The target was a DUF2019 domain-containing protein from Afipia.

Target sequence: MSRRIELETASVEDLVALFADIAVKQNAALENIRSSEYNRLYGEMEEVAAQLKSREGDQRRALLPLYTHPNPTVRFKAAIATLALAPREARDVLQLIKDRKEYPIAMNASQMLRAVDEGRYIPT

Starting nanobody binder, numbered sequentially along its chain: QVQLVESGGGLVQAGGSLRLSCAASGSIQSYEAMGWYRQAPGKQRELVAAIDSRGITDYADSVKGRFTLSRDNAKNTVYLQMNSLKPEDTAVYYCNVIGHDEYWGQGTQVTVSS

The two are predicted to dock like this:
């Protein structure tokens, strides 16, 4: 069964769990400087986020509880994925990652905050 | 895919200078920055400097006034000019793309002897 068909039949709850799992693995790849692994997992994350976005009412809103996840990469990815839906709340998550100095992802949060605030990144 | 190639590291005496280069092969998004982290033996990786597509720079307090980061957008290359080097600047320096995606170079060793 193709990966797209598996995602199309997965529950929203299962997609959120998969999103978090991928982000945890991305964090490990980031900490170990495994760029190709990080980039592969990024593609998998984008497919999950796209599936959630395609569900009635944009089910990326189900990612909001991940804002308090203990893993900073999970919080970062959830915030990025929901900037269009909850711009203030997502921005606050990015700001907190930056303020807590949770490197290396804190620099990503800092740069994305600047890009959003200056109109260089337009969330959809 | 983006690949990052670092160069310019080496051994230098305290007070000396080095210039690091990092060339990116591939597309860098307009909202992404490029930058340098360093990791000394037994220490956590720390930010050194970052520069966005408009040339706005951020520096760690420990390097302000001594290090200058610049960017050549036509060549997708950033340069870190390191002056007044100190033994505590000894580390492996890693170039990276900072933003939505993250791409890292292999690292280049900088050793500052006293």
């Amino acid at each position: 069964m193709s990966r797209r068909i598996e995602l199309e039949t997965a529950s929203v709850e299962d997609l959120v769990a998969l999103f978090a799992d991928i982000a945890v693995k991305q964090n490990a790849a980031l900490e170990n400087i495994r760029s190709s692994e990080y980039n592969r997992l990024y593609g998998e994350m984008e497919e999950v986020a796209a599936q959630l976005k395609s569900r009635e009412g944009d089910q990326r809103r189900a990612l909001l509880p991940l804002y308090t996840h203990p893993n900073p990469t999970v919080r970062f990815k959830a915030a990025i994925a929901t900037l269009a839906l909850a711009p203030r709340e997502a921005r606050d998550v990015l700001q907190l990652i930056k303020d807590r100095k949770e490197y290396p992802i804190a620099m990503n949060a800092s740069q994305m905050l600047r890009a959003v605030d200056e109109g260089r990144y337009i969330p959809t | 895919q983006v690949q990052l190639v670092e160069s310019g590291g080496g051994l230098v005496q305290a007070g000396g200078s080095l210039r690091l280069s990092c060339a990116a092969s591939g597309s860098i998004q307009s909202y992404e920055a490029m930058g340098w982290y360093r990791q000394a033996p037994g220490k956590q990786r720390e930010l050194v400097a970052a520069i966005d597509s408009r040339g706005i720079t951020d520096y760690a307090d420990s390097v302000k006034g001594r290090f200058t980061l610049s960017r050549d957008n036509a060549k997708n290359t950033v340069y870190l000019q390191m002056n007044s080097l100190k033994p505590e600047d000894t580390a492996v320096y890693y170039c990276n793309v900072i933003g939505h995606d993250e791409y890292w170079g292999q690292g280049t060793q900088v050793t500052v002897s006293s």

All structures and binding outcomes described here were computed predictions, and none was measured experimentally.

The first mutant changed tyrosine 31 to methionine in the binder's CDR1 loop, where the ring had rested against target Met112, Arg120 and Tyr121. Compared with the running best, then the starting design, its predicted binding was equivalent, and the mutation was not kept. Met31 found no steady partner, but binder Glu32 gained contact with target Ala115, and the framework with target Leu30 and Met107. These gains may have offset the lost packing.

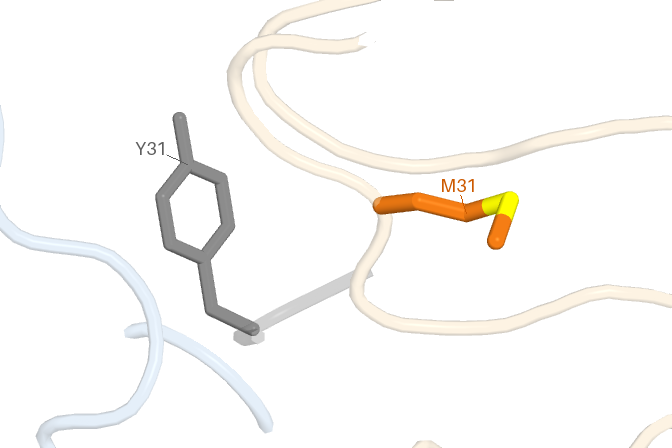
Tyrosine 31 to methionine, with the old binder laid onto the new pose, the old side chain gray and the new one orange; target residues, otherwise blue, were too distant to draw. These views use one predicted model apiece and draw its polar contacts as dashes; the discussion ignores those that don't recur across predictions.

Glutamate 102 to isoleucine replaced a CDR3 residue that lay against target Tyr38. In predicted binding, the advantage went to the running best by a wide margin. The mutant could not be placed reliably on the target, so its contacts were unknown. A branched, nonpolar side chain may have been a poor fit near polar target residues such as Asn108.

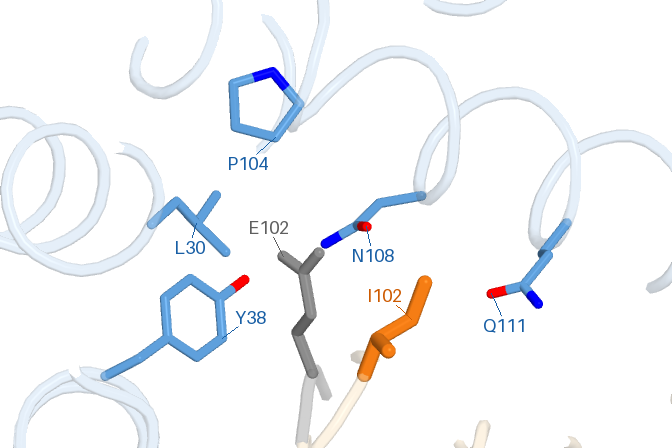
Glutamate 102 to isoleucine, with target Leu30, Tyr38, Pro104, Asn108 and Gln111.

Arginine 54 to tyrosine altered a CDR2 residue that formed a salt bridge with target Glu118 but also sat near the like charges of target Arg114 and Arg120. The prediction flagged this mutant as probably far looser than the running best. No dependable binding arrangement emerged. Losing the salt bridge plausibly cost more than relieving the repulsion returned.

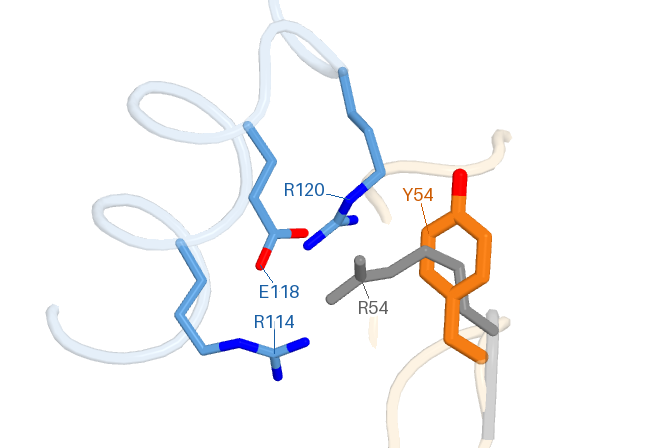
Arginine 54 to tyrosine, with target Arg114, Glu118 and Arg120.

Aspartate 58 to asparagine in CDR2 was combined with isoleucine 98 to valine in CDR3. The aspartate had paired with target Arg114, and the isoleucine had nestled against target Met107, Asn108 and Gln111. This form of the binder was predicted to grip the target much less tightly. Its position was uncertain, and the lost charge, the shorter hydrophobic side chain or both could have been responsible.

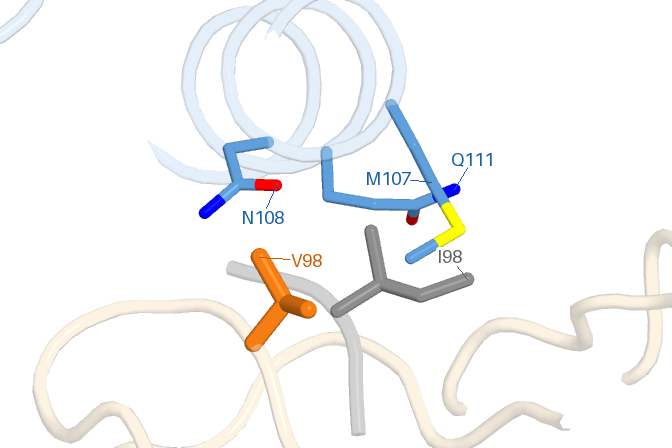
Isoleucine 98 to valine, with target Met107, Asn108 and Gln111.

Isoleucine 98 to valine was next paired with glycine 99 to serine. The isoleucine had contacted target Met107, Asn108 and Gln111, while the glycine backbone hydrogen-bonded to that same asparagine. Against the running best, computed binding was judged far worse, and no clear pose was found. The valine shared with the previous mutant suggested that position 98 needed its full bulk, although that mutation was not tested alone.

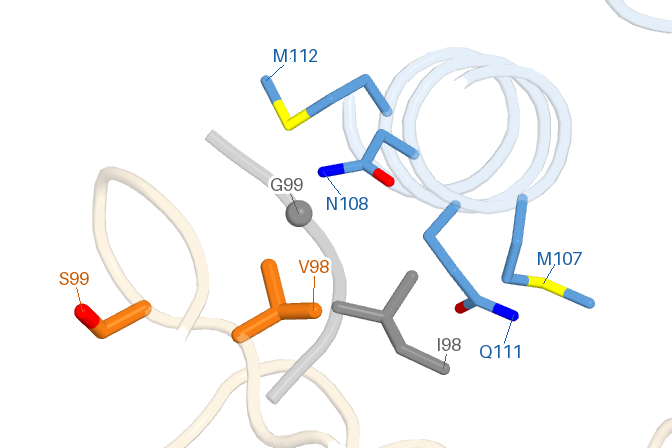
Isoleucine 98 to valine and glycine 99 to serine, laid onto the earlier pose, with target Met107, Asn108, Gln111 and Met112.

Aspartate 52 to glutamate lengthened a CDR2 side chain that only grazed target Gln111, Arg114 and Arg120. The running best held the advantage in predicted binding. The mutant's contacts could not be assigned with confidence. Because the charge was unchanged, the extra reach or flexibility of glutamate was the likely cause.

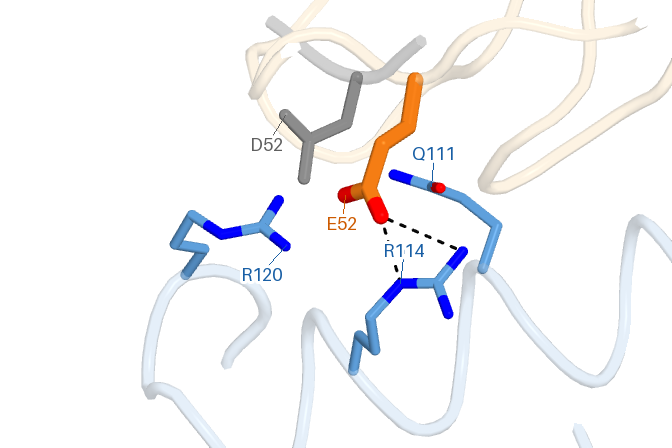
Aspartate 52 to glutamate, with target Gln111, Arg114 and Arg120.

Glutamate 102 to phenylalanine put an aromatic ring at the CDR3 position adjoining target Tyr38. Modelling flagged it as probably looser than the running best. It yielded no trustworthy pose, and thus no evidence that the rings stacked. Together with the isoleucine result, this suggested that the site disfavored hydrophobic bulk.

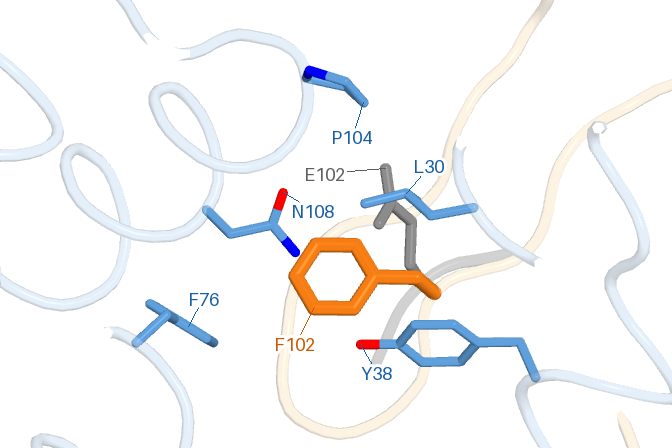
Glutamate 102 to phenylalanine, laid onto the earlier pose, with target Leu30, Tyr38, Phe76, Pro104 and Asn108.

Glutamate 102 to lysine reversed the charge beside target Tyr38. This form was expected to grip the target about as tightly as the running best, and was not adopted. Lys102 only brushed the tyrosine, while binder Tyr37 traded its hydrogen bond to the target Pro104 backbone for one to target Asn108. A negative charge at position 102 therefore seemed dispensable.

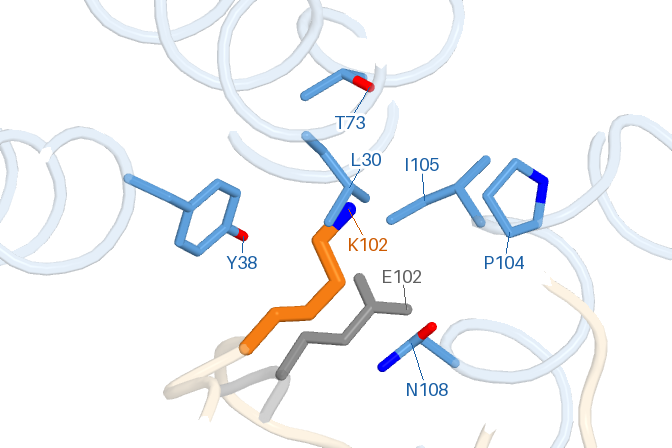
Glutamate 102 to lysine, with target residues including Leu30, Tyr38, Pro104 and Asn108.

Aspartate 101 to serine shortened and neutralized a CDR3 residue that leaned on target Tyr42. Its predicted binding was judged equivalent to that of the running best, which was retained. Ser101 scarcely reached the tyrosine, and binder Ser30 and Tyr37 lost hydrogen bonds to the target. The aspartate apparently contributed little in this arrangement of the loop.

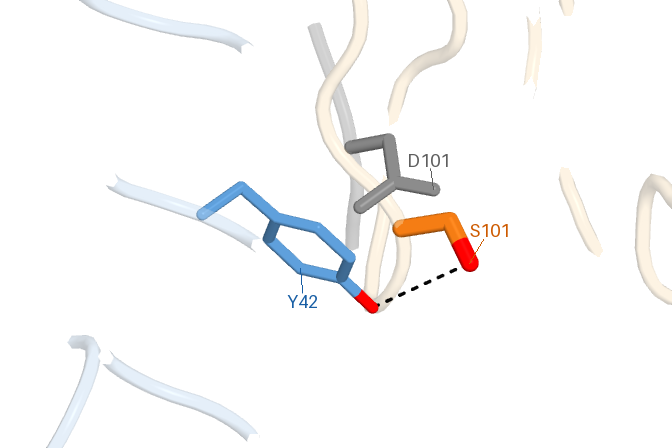
Aspartate 101 to serine, with target Tyr42.

Glycine 99 to arginine and aspartate 101 to phenylalanine were introduced together in CDR3. The glycine backbone had bonded to target Asn108, and the aspartate had touched target Tyr42. The comparison of modelled binding favored the running best. Arg99 now lay against target Tyr42, and Phe101 against target Asn108, Gln111, Met112 and Ala115. The loop appeared to have rearranged around the larger side chains, and the new packing probably did not repay the loss of the backbone bond and of binder Tyr37's hold on target Pro104.

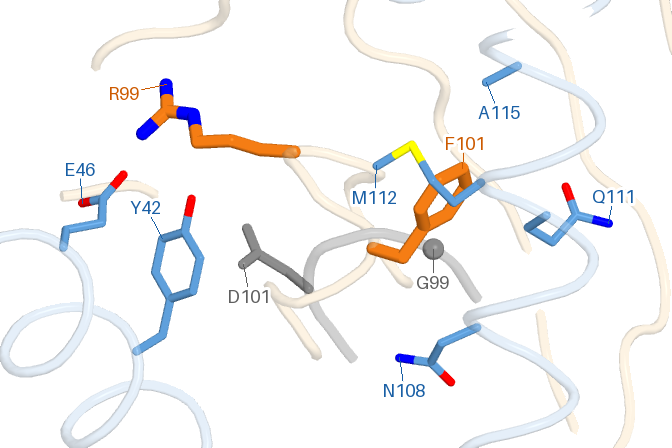
Glycine 99 to arginine and aspartate 101 to phenylalanine, with target Tyr42, Glu46, Asn108, Gln111, Met112 and Ala115.

Tyrosine 31 to glycine was combined with arginine 54 to tyrosine. The original tyrosine had met target Met112, Arg120 and Tyr121, and the arginine had paired with target Glu118. The mutant was flagged as probably looser in the prediction, with no well-defined pose. Since the mutation at position 54 had been unfavorable alone, the result said little about glycine at position 31.

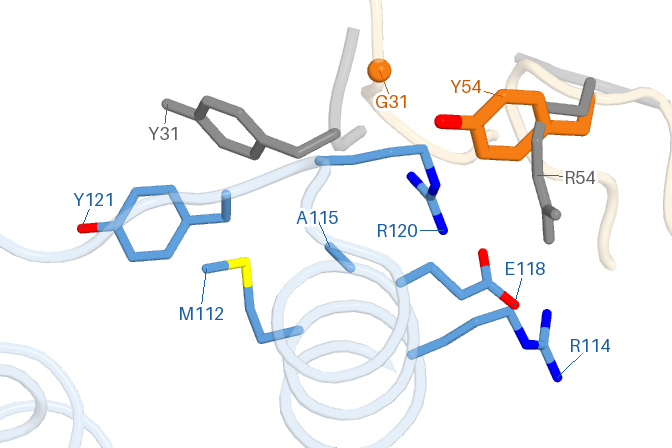
Tyrosine 31 to glycine and arginine 54 to tyrosine, laid onto the earlier pose, with target residues including Met112, Glu118, Arg120 and Tyr121.

Tyrosine 31 to glycine was then joined by tyrosine 103 to leucine in CDR3. The first ring had contacted target Met112, Arg120 and Tyr121, and the second target Asn39. This form was predicted to grip far less tightly than the running best and could not be positioned reliably. Lost aromatic packing or a more flexible CDR1 may have contributed, but the effects could not be separated.

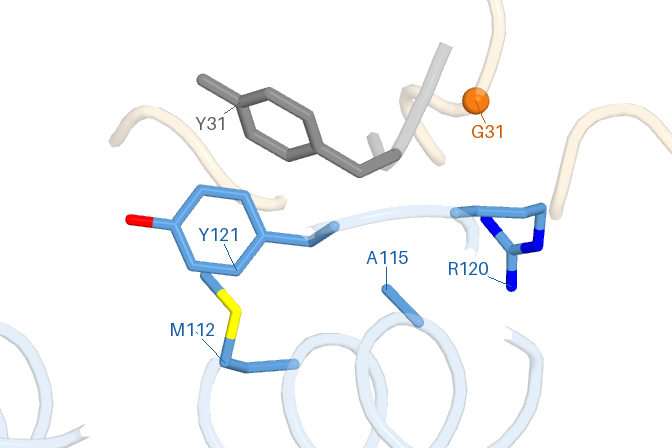
Tyrosine 31 to glycine, with target Met112, Ala115, Arg120 and Tyr121.

Histidine 100 to valine replaced a CDR3 residue that hydrogen-bonded to target Tyr42 and packed against it and target Ile80, Met112 and Tyr121. Computed binding was judged equivalent, leaving the running best unchanged. Val100 gave up target Tyr42 but kept the other partners, which implied that nonpolar packing mattered more here than the hydrogen bond.

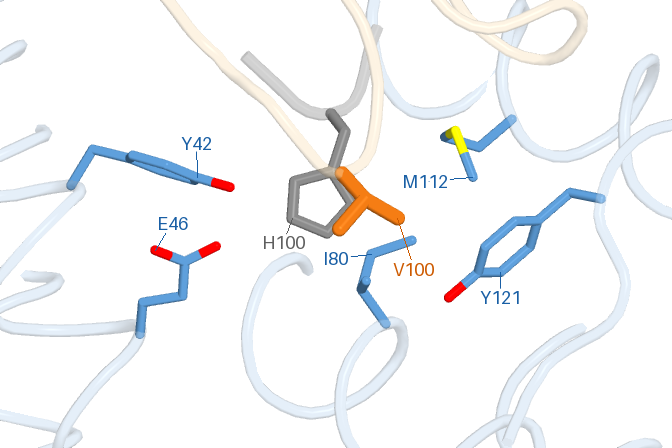
Histidine 100 to valine, with target Tyr42, Glu46, Ile80, Met112 and Tyr121.

Isoleucine 56 to valine in CDR2 accompanied glutamate 102 to serine in CDR3. The isoleucine had made marginal contact with target Arg114, and the glutamate had rested on target Tyr38. In predicted binding, the advantage went to the mutant, which became the running best with both mutations carried forward. Val56 remained peripheral, whereas Ser102 kept the tyrosine contact and hydrogen-bonded to target Asn108. Neighboring binder Asp101 gained a salt bridge with target Lys77, a hydrogen bond to target Tyr38 and a backbone hydrogen bond to target Asn108. The small, polar serine may have let CDR3 settle into this network, although a contribution from the valine could not be excluded.

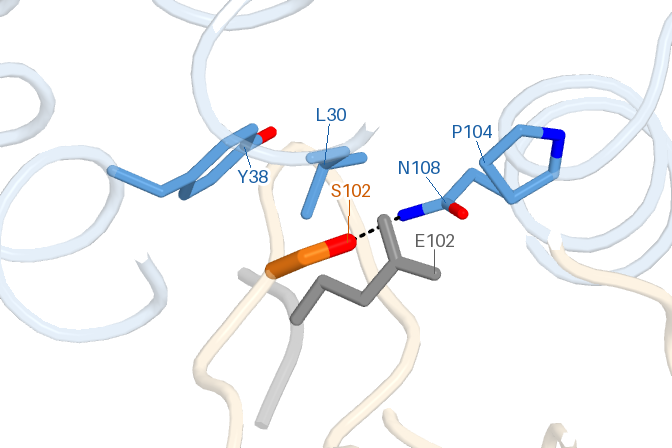
Glutamate 102 to serine, with target Leu30, Tyr38, Pro104 and Asn108.

On this background, tyrosine 31 to histidine was paired with serine 102 to asparagine. The tyrosine had lain against target Met112, Arg120 and Tyr121, while the serine touched target Tyr38 and bonded to target Asn108. The prediction flagged the pair as probably much looser than the running best, and its pose was unresolved. Asparagine may have disturbed the polar network around CDR3, but the histidine could also have been responsible.

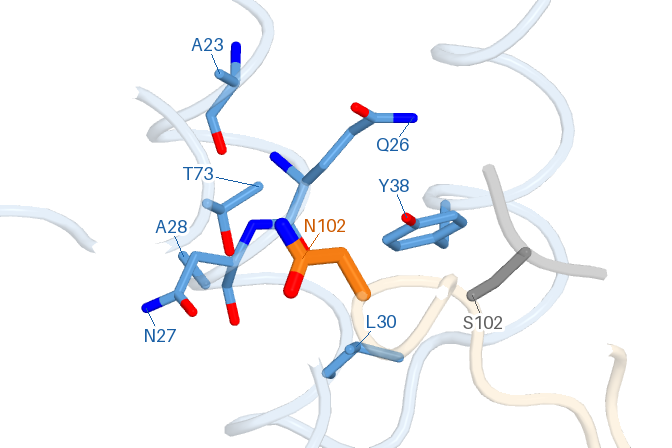
Serine 102 to asparagine, laid onto the earlier pose, with target residues including Gln26, Leu30, Tyr38 and Thr73.

Aspartate 101 to leucine and serine 102 to arginine changed adjacent CDR3 residues. Both had engaged target Tyr38 and Asn108, and the aspartate also target Tyr42 and Lys77. This form was expected to grip the target far less tightly. Leu101 lodged among target Leu30, Tyr38, Phe76, Lys77, Ile105 and Asn108, with backbone hydrogen bonds to the tyrosine and lysine, while Arg102 moved against target Tyr42. Even this extensive packing apparently could not replace the salt bridge and the original hydrogen bonds.

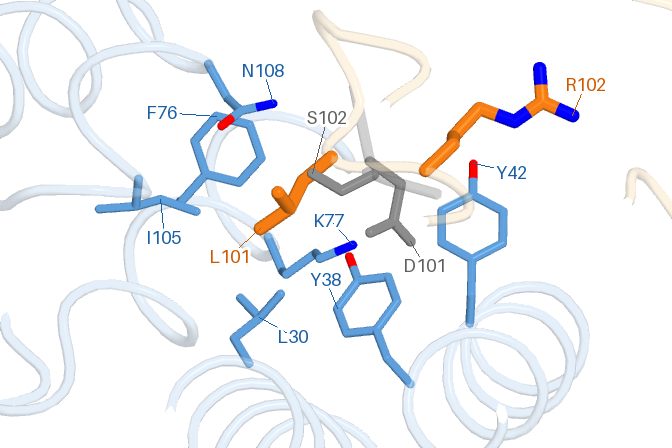
Aspartate 101 to leucine and serine 102 to arginine, with target Leu30, Tyr38, Tyr42, Phe76, Lys77, Ile105 and Asn108.

Arginine 54 to tryptophan was combined with aspartate 101 to tryptophan. The old residues had formed salt bridges with target Glu118 and Lys77, respectively, and the aspartate also contacted target Tyr38, Tyr42 and Asn108. Against the running best, predicted binding was judged far worse. No credible pose was obtained, but exchanging both charged anchors for bulky neutral rings was a plausible cause.

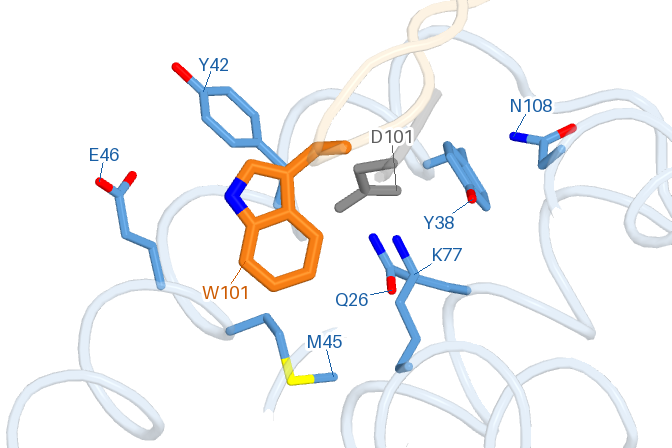
Aspartate 101 to tryptophan, with target residues including Tyr38, Tyr42, Lys77 and Asn108.

Histidine 100 to proline altered the CDR3 residue that, in the running best, sat against target Ile80, Met112 and Tyr121. The advantage in modelled binding went to the mutant, which became the running best. Pro100 retained target Met112 and Tyr121, while binder Tyr31 left that methionine and gained a backbone hydrogen bond to target Gln111. Packing alone did not explain the gain, since valine had covered the same patch without benefit in the starting design. Proline's constrained backbone may have held the loop in a favorable shape.

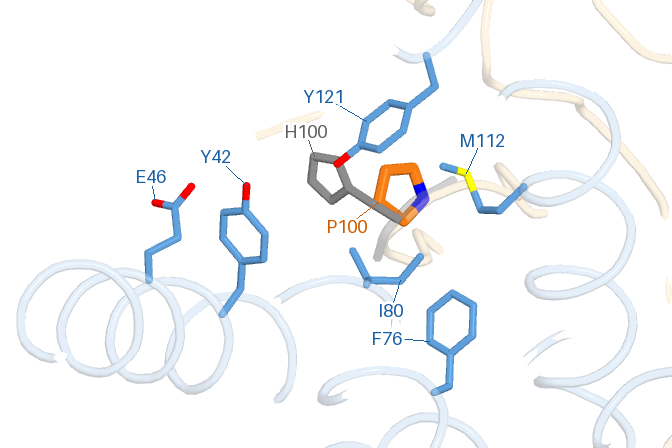
Histidine 100 to proline, with target Tyr42, Glu46, Phe76, Ile80, Met112 and Tyr121.

The best design overall carried isoleucine 56 to valine, histidine 100 to proline and glutamate 102 to serine. It was predicted to bind far better than the starting design, although confidence in its modelled interface was only moderate.

Final sequence: QVQLVESGGGLVQAGGSLRLSCAASGSIQSYEAMGWYRQAPGKQRELVAAIDSRGVTDYADSVKGRFTLSRDNAKNTVYLQMNSLKPEDTAVYYCNVIGPDSYWGQGTQVTVSS

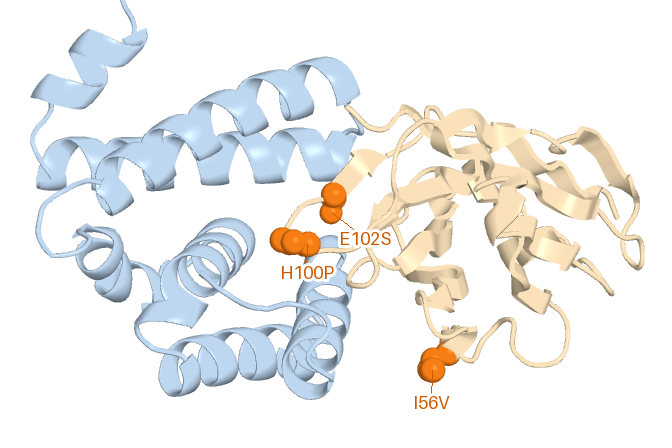
The whole final complex, with the target pale blue, the binder pale orange and the side chains that differ from the start as orange spheres.

Overall, the predictions favored a binder whose CDR3 combined compact nonpolar packing with a polar network around target Asn108. Binder Ile98 covered target Met107, Gly99 supplied a backbone hydrogen bond, and proline at position 100 suited target Met112 and Tyr121. Small, polar Ser102 bonded to target Asn108, and in its presence binder Asp101 reached target Tyr38 and Lys77. In CDR2, the favored pattern was complementary charge, with Arg54 facing target Glu118, the short acid Asp52 facing target Arg114 and Arg120, and Asp58 facing target Arg114. Framework Tyr37, Tyr94 and Trp104 added aromatic contacts with target Pro104, Ile33 and Leu30, respectively, but were never varied, while binder position 31 tolerated methionine.

The predictions disfavored hydrophobic bulk at binder position 102, an aromatic ring in place of Arg54 and a longer acid at position 52. On the weaker evidence of paired mutations, they also argued against shortening Ile98, enlarging Gly99, neutralizing Asp58 or replacing Asp101 with a large nonpolar residue, even where the new side chain touched more of the target.